Biochemist: How does a nanobody grip a patch where greasy side chains lie among acidic ones and exposed backbone? It has to cover the former without stranding polar groups away from water. The target is a phage head-tail joining family protein from Acinetobacter, possibly just one domain of it.

Target sequence: MQSGNLNQYIEVQQKMVEQKPDKTGDREEVWVNIFPIYGHITDSSIRDLIAAGKEQSAVACRILIRQSDVLPGTDWTKCRLVCDGLYYRIIRPLRDNKTGNEFLTLACEQGVYKWQDSN

Starting nanobody: QVQLVETGGGLVQPGGSLRLSCTASGFTFRKFYMNWVRQAPGKGLEWLSLIIGNGGLTSYADSVKGRFTISRDNAKNTLYLQMNSLQPDDTAVYFCARGDERGHSWRPESLAHWGQGTQVTVSS

Predicted starting complex, target first:
Amino acid sequence: MQSGNLNQYIEVQQKMVEQKPDKTGDREEVWVNIFPIYGHITDSSIRDLIAAGKEQSAVACRILIRQSDVLPGTDWTKCRLVCDGLYYRIIRPLRDNKTGNEFLTLACEQGVYKWQDSN
Amino acid sequence: QVQLVETGGGLVQPGGSLRLSCTASGFTFRKFYMNWVRQAPGKGLEWLSLIIGNGGLTSYADSVKGRFTISRDNAKNTLYLQMNSLQPDDTAVYFCARGDERGHSWRPESLAHWGQGTQVTVSS
């Protein structure tokens, strides 16, 4: 892996419940930008997904980011990533005990142009 | 003409508490992330905490997590920092600093608008 190629601009968004000023009693879920980050998006091959024992529901990708750029306390289970008009659903962060101090890999579904809330 | 004015600093004994306030003007306060940053004598800037525009998400540096609480009152254009269990190494000038509307600026070197700071001294 080329360690110096974190050059794709990614918005990290988190789903939050907001009460609009004029909508008394109603709560809406909205996606709020939390912080941007530079990363490297790599599509995973079908062979890599099968070998890794990951969920078999979709072609996934991996998004590499620098751990020190992550806002402290980020809950990835509430986040989505946005890059170049594509929305990425995060399956889970990939644990790496040997490199977890510098980099983090996020296992994601394939990017989509239209976000759909999960079932 | 963005203006940020910190108040509430002072002298406190170890183990004590202080509440800092930052009054904002010259911009639509509720749209911007707000930060607290401190600078201890002879040291660099240390980011402490942020809060997003609507107040629904906060983040803290490990050095203050559990002891400090950031909050905001968008009706009063005021940012707060409740500081508990203060120790001598919390002695510093405390600044509020405006982020942006999208969270791009949370590191101190990326923040463009700062208050004048308020001195907090923790002395035994």

Structural biologist: Every structure and binding outcome here is predicted, and none is measured. Numbering runs sequentially along each chain, with no antibody scheme. The binder's Trp47, Leu50, Ser59 and Trp106 gather around the target's loop residues Leu71 and Pro72. Binder Tyr33, Ile52, Asn54, Leu57 and His104 meet the target's strands, and binder Arg107 forms a salt bridge with target Asp69.

Biochemist: What does L50V/H104M do?

Structural biologist: It ranks about level with the start, which we keep. In CDR2, Val50 touches target Leu71 as leucine does. In CDR3, Met104 trades histidine's hydrogen bond to target Tyr9 and contact with Pro36 for contacts with Ile34, Phe35 and Leu71. Binder Trp106 also engages target Asp69 and Val70, so gains may offset losses.

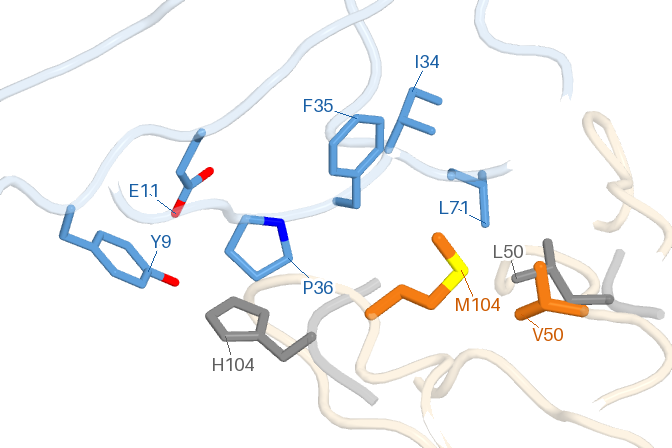
L50V/H104M near target Tyr9, Ile34, Phe35, Pro36 and Leu71, with old side chains gray, new ones orange and target residues blue. Dashes in these pictures mark polar contacts in a single prediction; the discussion ignores those that don't recur across predictions.

Biochemist: And L50D?

Structural biologist: That mutant ranks far lower than the start and is dropped. It has no reliable placement on the target. Leucine and valine both offer hydrocarbon to target Leu71, so I infer that burying a carboxylate there is costly.

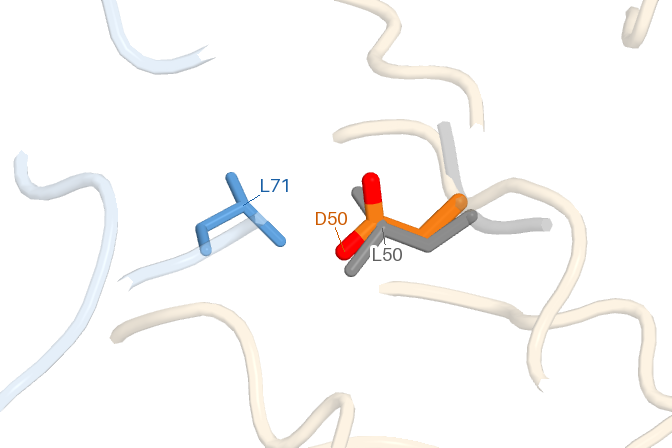
L50D beside target Leu71.

Biochemist: What about H104P?

Structural biologist: The predicted effect is neutral, and the start stays. Proline loses the hydrogen bond to target Tyr9 and only grazes Pro36 and Asp69, while binder Trp106 gains contact with that aspartate. Histidine's hydrogen bond looks dispensable.

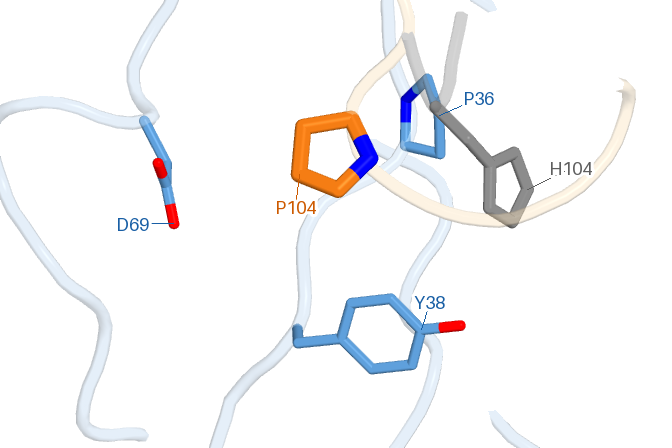
H104P near target Pro36, Tyr38 and Asp69, with the old binder laid onto the new pose.

Biochemist: How does G56V/R102L/W106T fare?

Structural biologist: It ranks far lower than the start and is discarded, with no trustworthy pose. Binder Gly56 and Arg102 originally just brush the target, whereas Trp106 in CDR3 lies against target Leu71 and Pro72. Losing that broad ring is a plausible cause, though the changes are not separated.

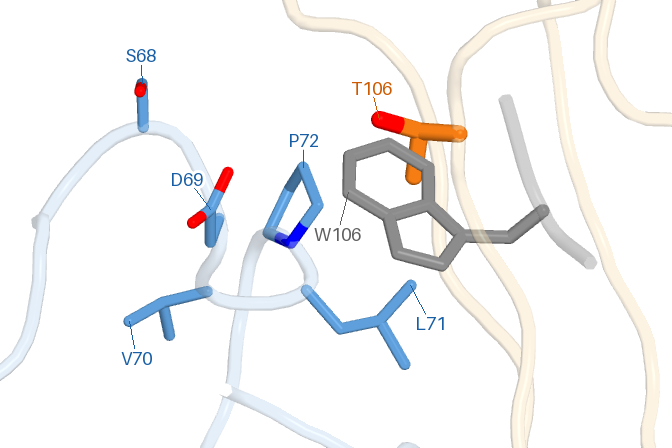
W106T laid onto the earlier design's pose, near target Asp69, Val70, Leu71 and Pro72.

Biochemist: And L57V, in CDR2?

Structural biologist: The ranking hardly moves, so we stay with the start. Leucine reaches target Gln14, Met16 and Ile34, while the shorter valine keeps only Ile34. That nonpolar contact may be enough here.

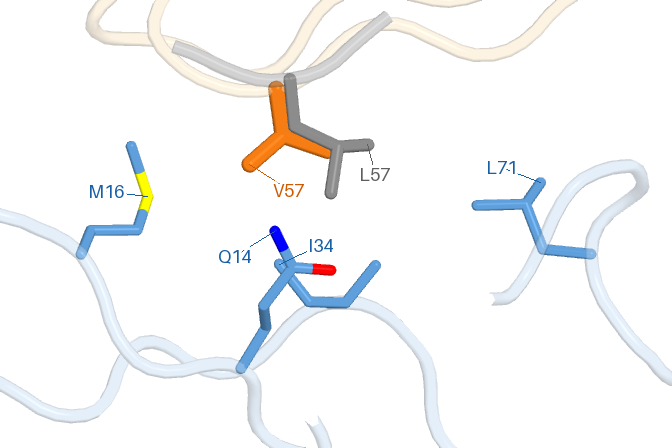
L57V with target Gln14, Met16, Ile34 and Leu71.

Biochemist: What happens with L57F/R102K/H104L?

Structural biologist: The predicted effect is positive, making this the best design so far. Phe57 keeps leucine's partners and extends to target Leu71. Lys102 remains peripheral, like the arginine, and Leu104 gives up the bond to target Tyr9 and merely skims Pro36. Extra nonpolar coverage might help, but no single change can take the credit.

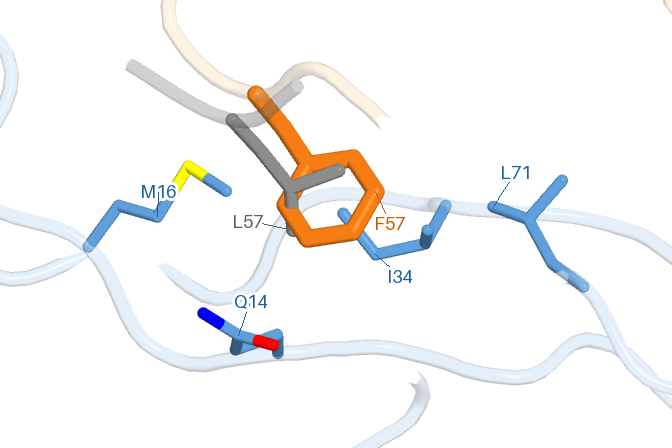
L57F among target Gln14, Met16, Ile34 and Leu71.

Biochemist: On that background, what about I52V/K102L/S105F?

Structural biologist: It ranks lower and is set aside. Val52 in CDR2 loses isoleucine's faint contact with target Val32 and Ile34. In CDR3, Leu102 grazes target Asn33 instead of Tyr9 and Pro36, and Phe105 settles against target Pro36 and Tyr38, where serine has no steady partner. These contacts do not clearly explain the decline.

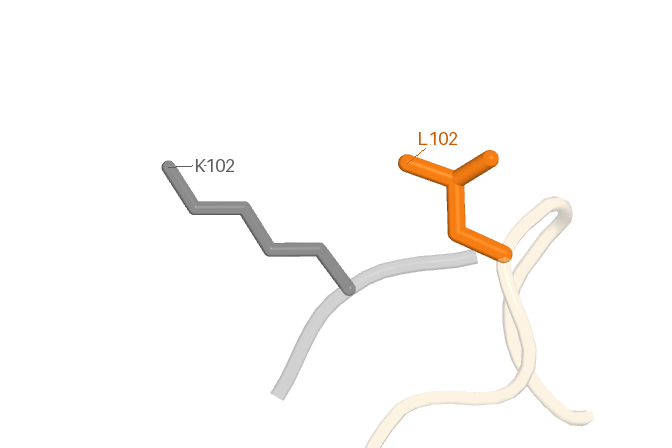
K102L with the old binder laid onto the new pose and no target residue close enough to draw.

Biochemist: And G56L/L104H?

Structural biologist: This mutant ranks higher and becomes the best design so far. Gly56 in CDR2 only brushes target Met16, but leucine rests against Glu18, whose side chain has methylene groups as well as a charge. The restored His104 hydrogen-bonds to target Tyr9 and sits more firmly against Pro36. Either change could contribute.

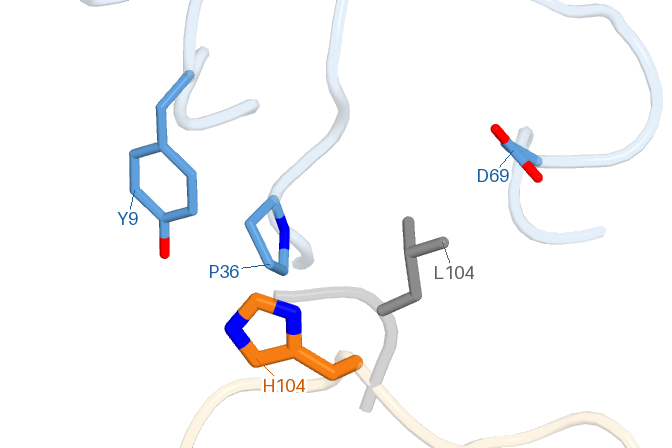
L104H with target Tyr9, Pro36 and Asp69.

Biochemist: What does L56G do by itself?

Structural biologist: Its predicted effect is negative, so Leu56 stays. The contact with target Glu18 disappears, as does binder Tyr33's packing against target Ile34, although binder Phe57 regains target Met16. This isolates a benefit of leucine, perhaps from added surface or a less flexible loop.

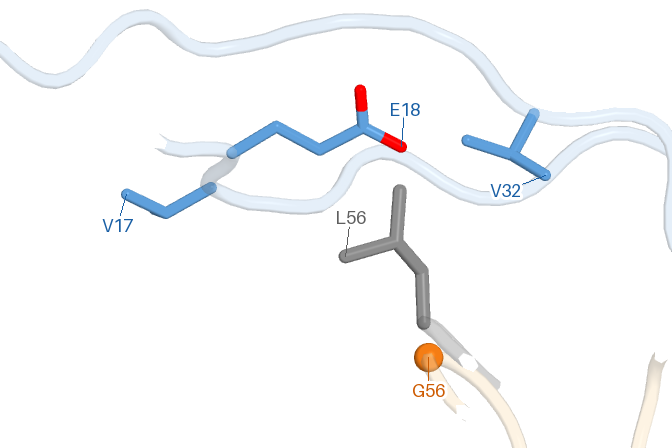
L56G near target Val17, Glu18 and Val32.

Biochemist: How about Y33R/W106F/R107S?

Structural biologist: It roughly ties with the best design so far and is not adopted. Arg33 in CDR1 meets target Pro36, replacing tyrosine's hydrogen bonds to the backbone of target Asn33 and Ile34. Phe106 keeps target Leu71 and exchanges Pro72 for Asp69 and Val70. Ser107 loses the salt bridge to target Asp69 and the backbone bond to Ser68. The pose shifts, however, and CDR2 gains contacts with target Met16, Glu18 and Ile34, which may compensate.

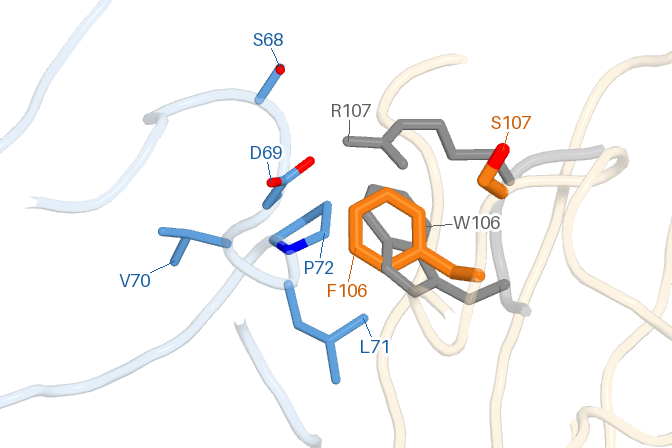
W106F/R107S beside the target stretch from Ser68 to Pro72.

Biochemist: And S59L/K102L?

Structural biologist: The predicted effect is strongly negative, and neither change is kept. No dependable complex emerges. Ser59 in CDR2 normally touches target Leu71 and hydrogen-bonds to the backbone of Pro72, while binder Lys102 makes only glancing contacts. Leucine is bulkier than serine and has no hydroxyl, but K102L also appears in another lower-ranked mutant, so either could be responsible.

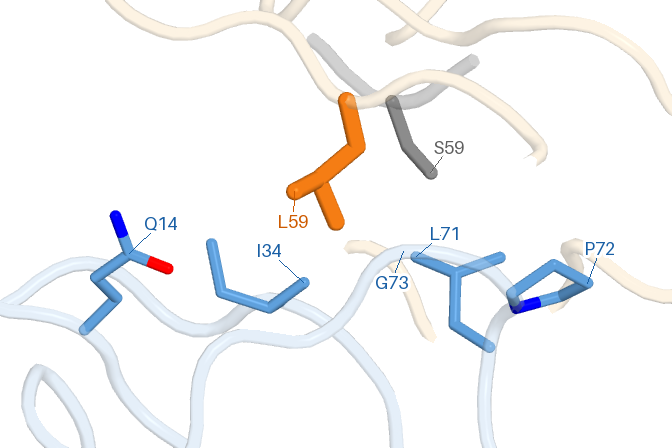
S59L near target Gln14, Ile34, Leu71, Pro72 and Gly73.

Biochemist: Where does I52Y/S59L/W106K land?

Structural biologist: Far lower, so it is dropped, and its placement is too uncertain to read. It enlarges a residue that skims target Val32 and Asn33, removes Ser59's hydroxyl again, and puts a charge where tryptophan covers target Leu71 and Pro72. Any of these could hurt.

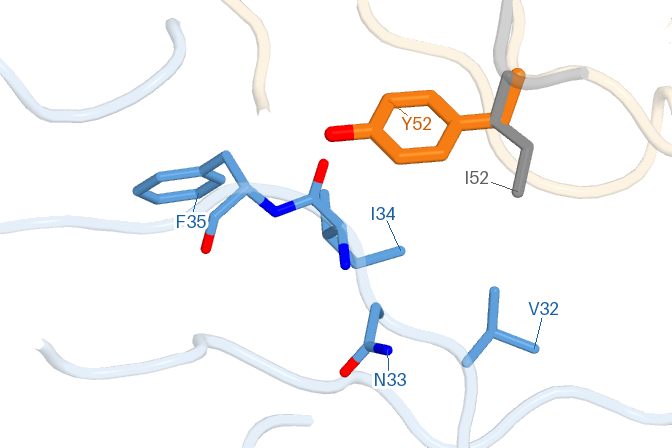
I52Y laid onto the earlier design's pose, near target Val32, Asn33, Ile34 and Phe35.

Biochemist: What about Y33N?

Structural biologist: It ranks higher and is now the best design so far. The binder's new Asn33 keeps a hydrogen bond to the backbone of target Ile34, giving up tyrosine's packing there and its bond to the target's own Asn33. Binder Ile52 now lies against target Met16 and Ile34, and binder Asn54 bonds to target Glu18, though binder His104 loses its packing against target Pro36. The smaller side chain may let CDR2 seat more closely.

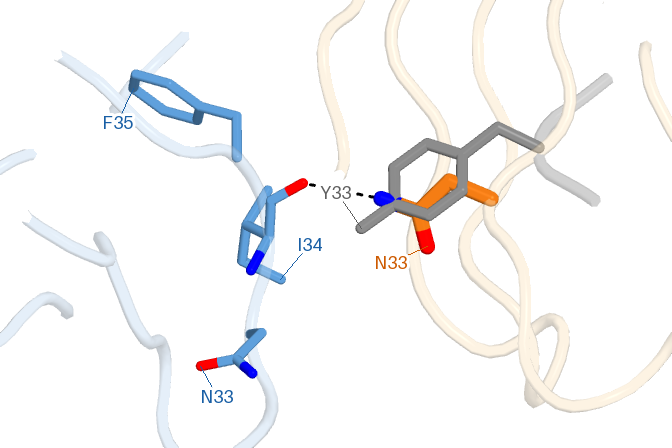
Y33N facing target Asn33, Ile34 and Phe35.

Biochemist: And I52E/L56P/S105L?

Structural biologist: That has a large negative predicted effect and is rejected. With no credible pose, I can only reason from the old contacts. Glu52 brings charge toward target Met16 and Ile34, and Pro56 replaces the leucine against target Glu18 while constraining the binder's backbone. Leu105 adds bulk where serine grazes target Pro36. Their shares of the loss are unknown.

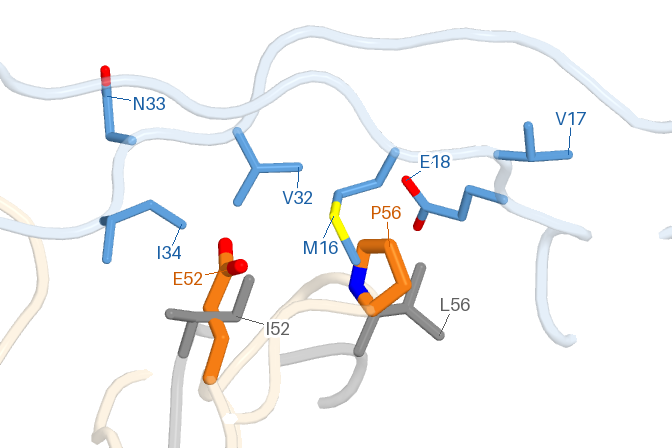
I52E/L56P with target Met16, Glu18, Val32 and Ile34.

Biochemist: What does F57L do here?

Structural biologist: The predicted effect is positive, so leucine returns in the best design so far. It keeps target Met16 and Ile34 while shedding the ring's contacts with Gln14 and Leu71. The contacts alone do not explain the gain. Leucine may fit better alongside binder Asn33 and Leu56, and phenylalanine's benefit is never shown in isolation.

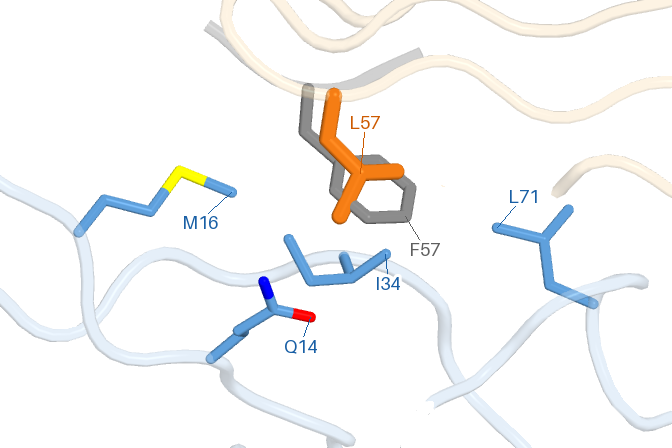
F57L with target Gln14, Met16, Ile34 and Leu71.

Biochemist: How does I52E/H104I compare?

Structural biologist: It ranks far lower and is not carried forward. Glu52 touches target Val32 instead of Met16 and Ile34, and Ile104 trades histidine's contact with target Asn33 for a faint one with Pro36. Binder Asn54 loses its bond to target Glu18, although binder Leu56, Leu57 and Arg107 gain contacts. Since position 104 tolerates several other residues, I suspect the glutamate, a poor match for a nonpolar patch.

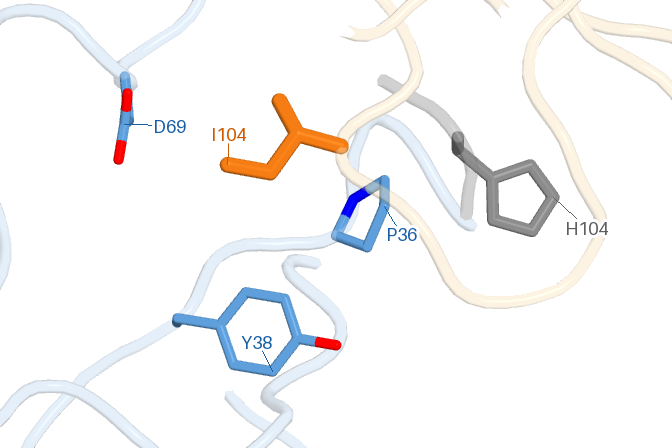
H104I near target Pro36, Tyr38 and Asp69, with the old binder laid onto the new pose.

Biochemist: And N54W/S105Y?

Structural biologist: The predicted effect is strongly negative, leaving the best design so far in place. Trp54 in CDR2 spreads over target Met16, Glu18 and Val32 but lacks asparagine's hydrogen bond to Glu18, and binder Leu57 loses target Met16. Tyr105 contacts target Pro36 more fully than serine does. The rings may disturb the existing fit, though neither is assessed alone.

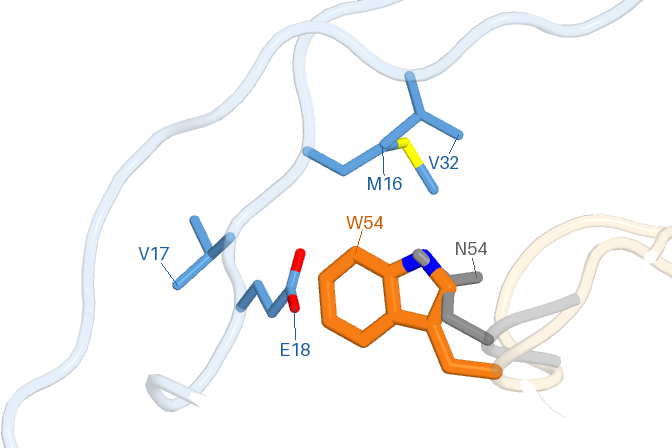
N54W beside target Met16, Val17, Glu18 and Val32.

Biochemist: What about H104R?

Structural biologist: It ranks about the same, so histidine stays. Arginine keeps the contact with target Asn33 and adds a salt bridge to Glu11. The cost of desolvating those charges and ordering a flexible side chain may cancel the attraction.

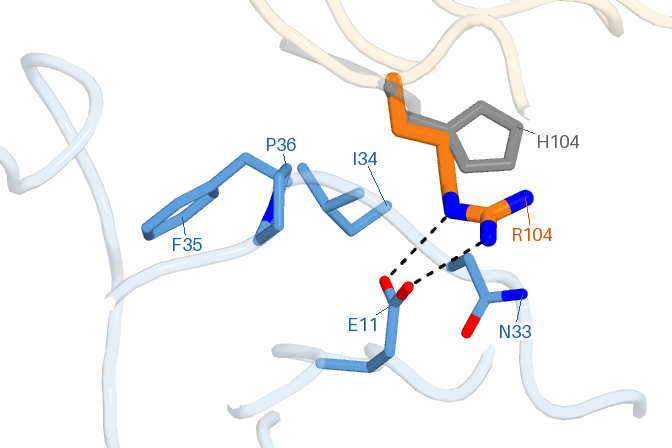
H104R with target Glu11, Asn33, Ile34, Phe35 and Pro36.

Biochemist: Which design is best overall?

Structural biologist: The one carrying Y33N/G56L/R102K relative to the start. It ranks far higher than the starting nanobody, and its interface is confidently predicted. Single changes support binder Asn33 and Leu56, whereas Lys102 has no separately established benefit.

Final sequence: QVQLVETGGGLVQPGGSLRLSCTASGFTFRKFNMNWVRQAPGKGLEWLSLIIGNGLLTSYADSVKGRFTISRDNAKNTLYLQMNSLQPDDTAVYFCARGDEKGHSWRPESLAHWGQGTQVTVSS

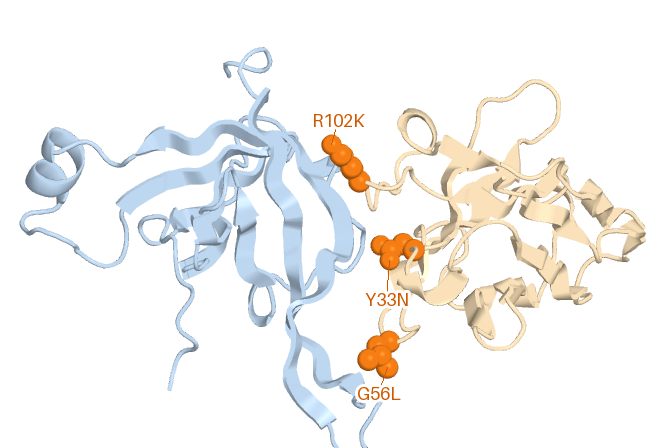
The whole final complex, with the target pale blue, the binder pale orange and side chains that differ from the start as orange spheres.

Biochemist: So what does this target want from a binder?

Structural biologist: The predictions favor nonpolar cover on both its strands and its loop. Aliphatic residues at binder positions 52, 56 and 57 cover the patch formed by target Met16 and Ile34, while binder Trp47, Leu50 and Trp106 surround target Leu71 and Pro72. They also favor compact polar partners: binder Asn33 for the backbone of target Ile34, binder Asn54 for target Glu18, and binder Ser59 for the backbone of target Pro72. Binder Arg107 pairs with target Asp69, though a shifted pose manages without it, and binder position 104 accepts varied chemistry.

They disfavor aspartate at binder position 50 and glycine at 56. Judging less certainly from combined changes, avoid glutamate at 52, leucine at 59 or 102, bulky residues at 54 or 105, and a nonaromatic residue at 106. On this surface, an added contact or salt bridge does not by itself improve predicted binding.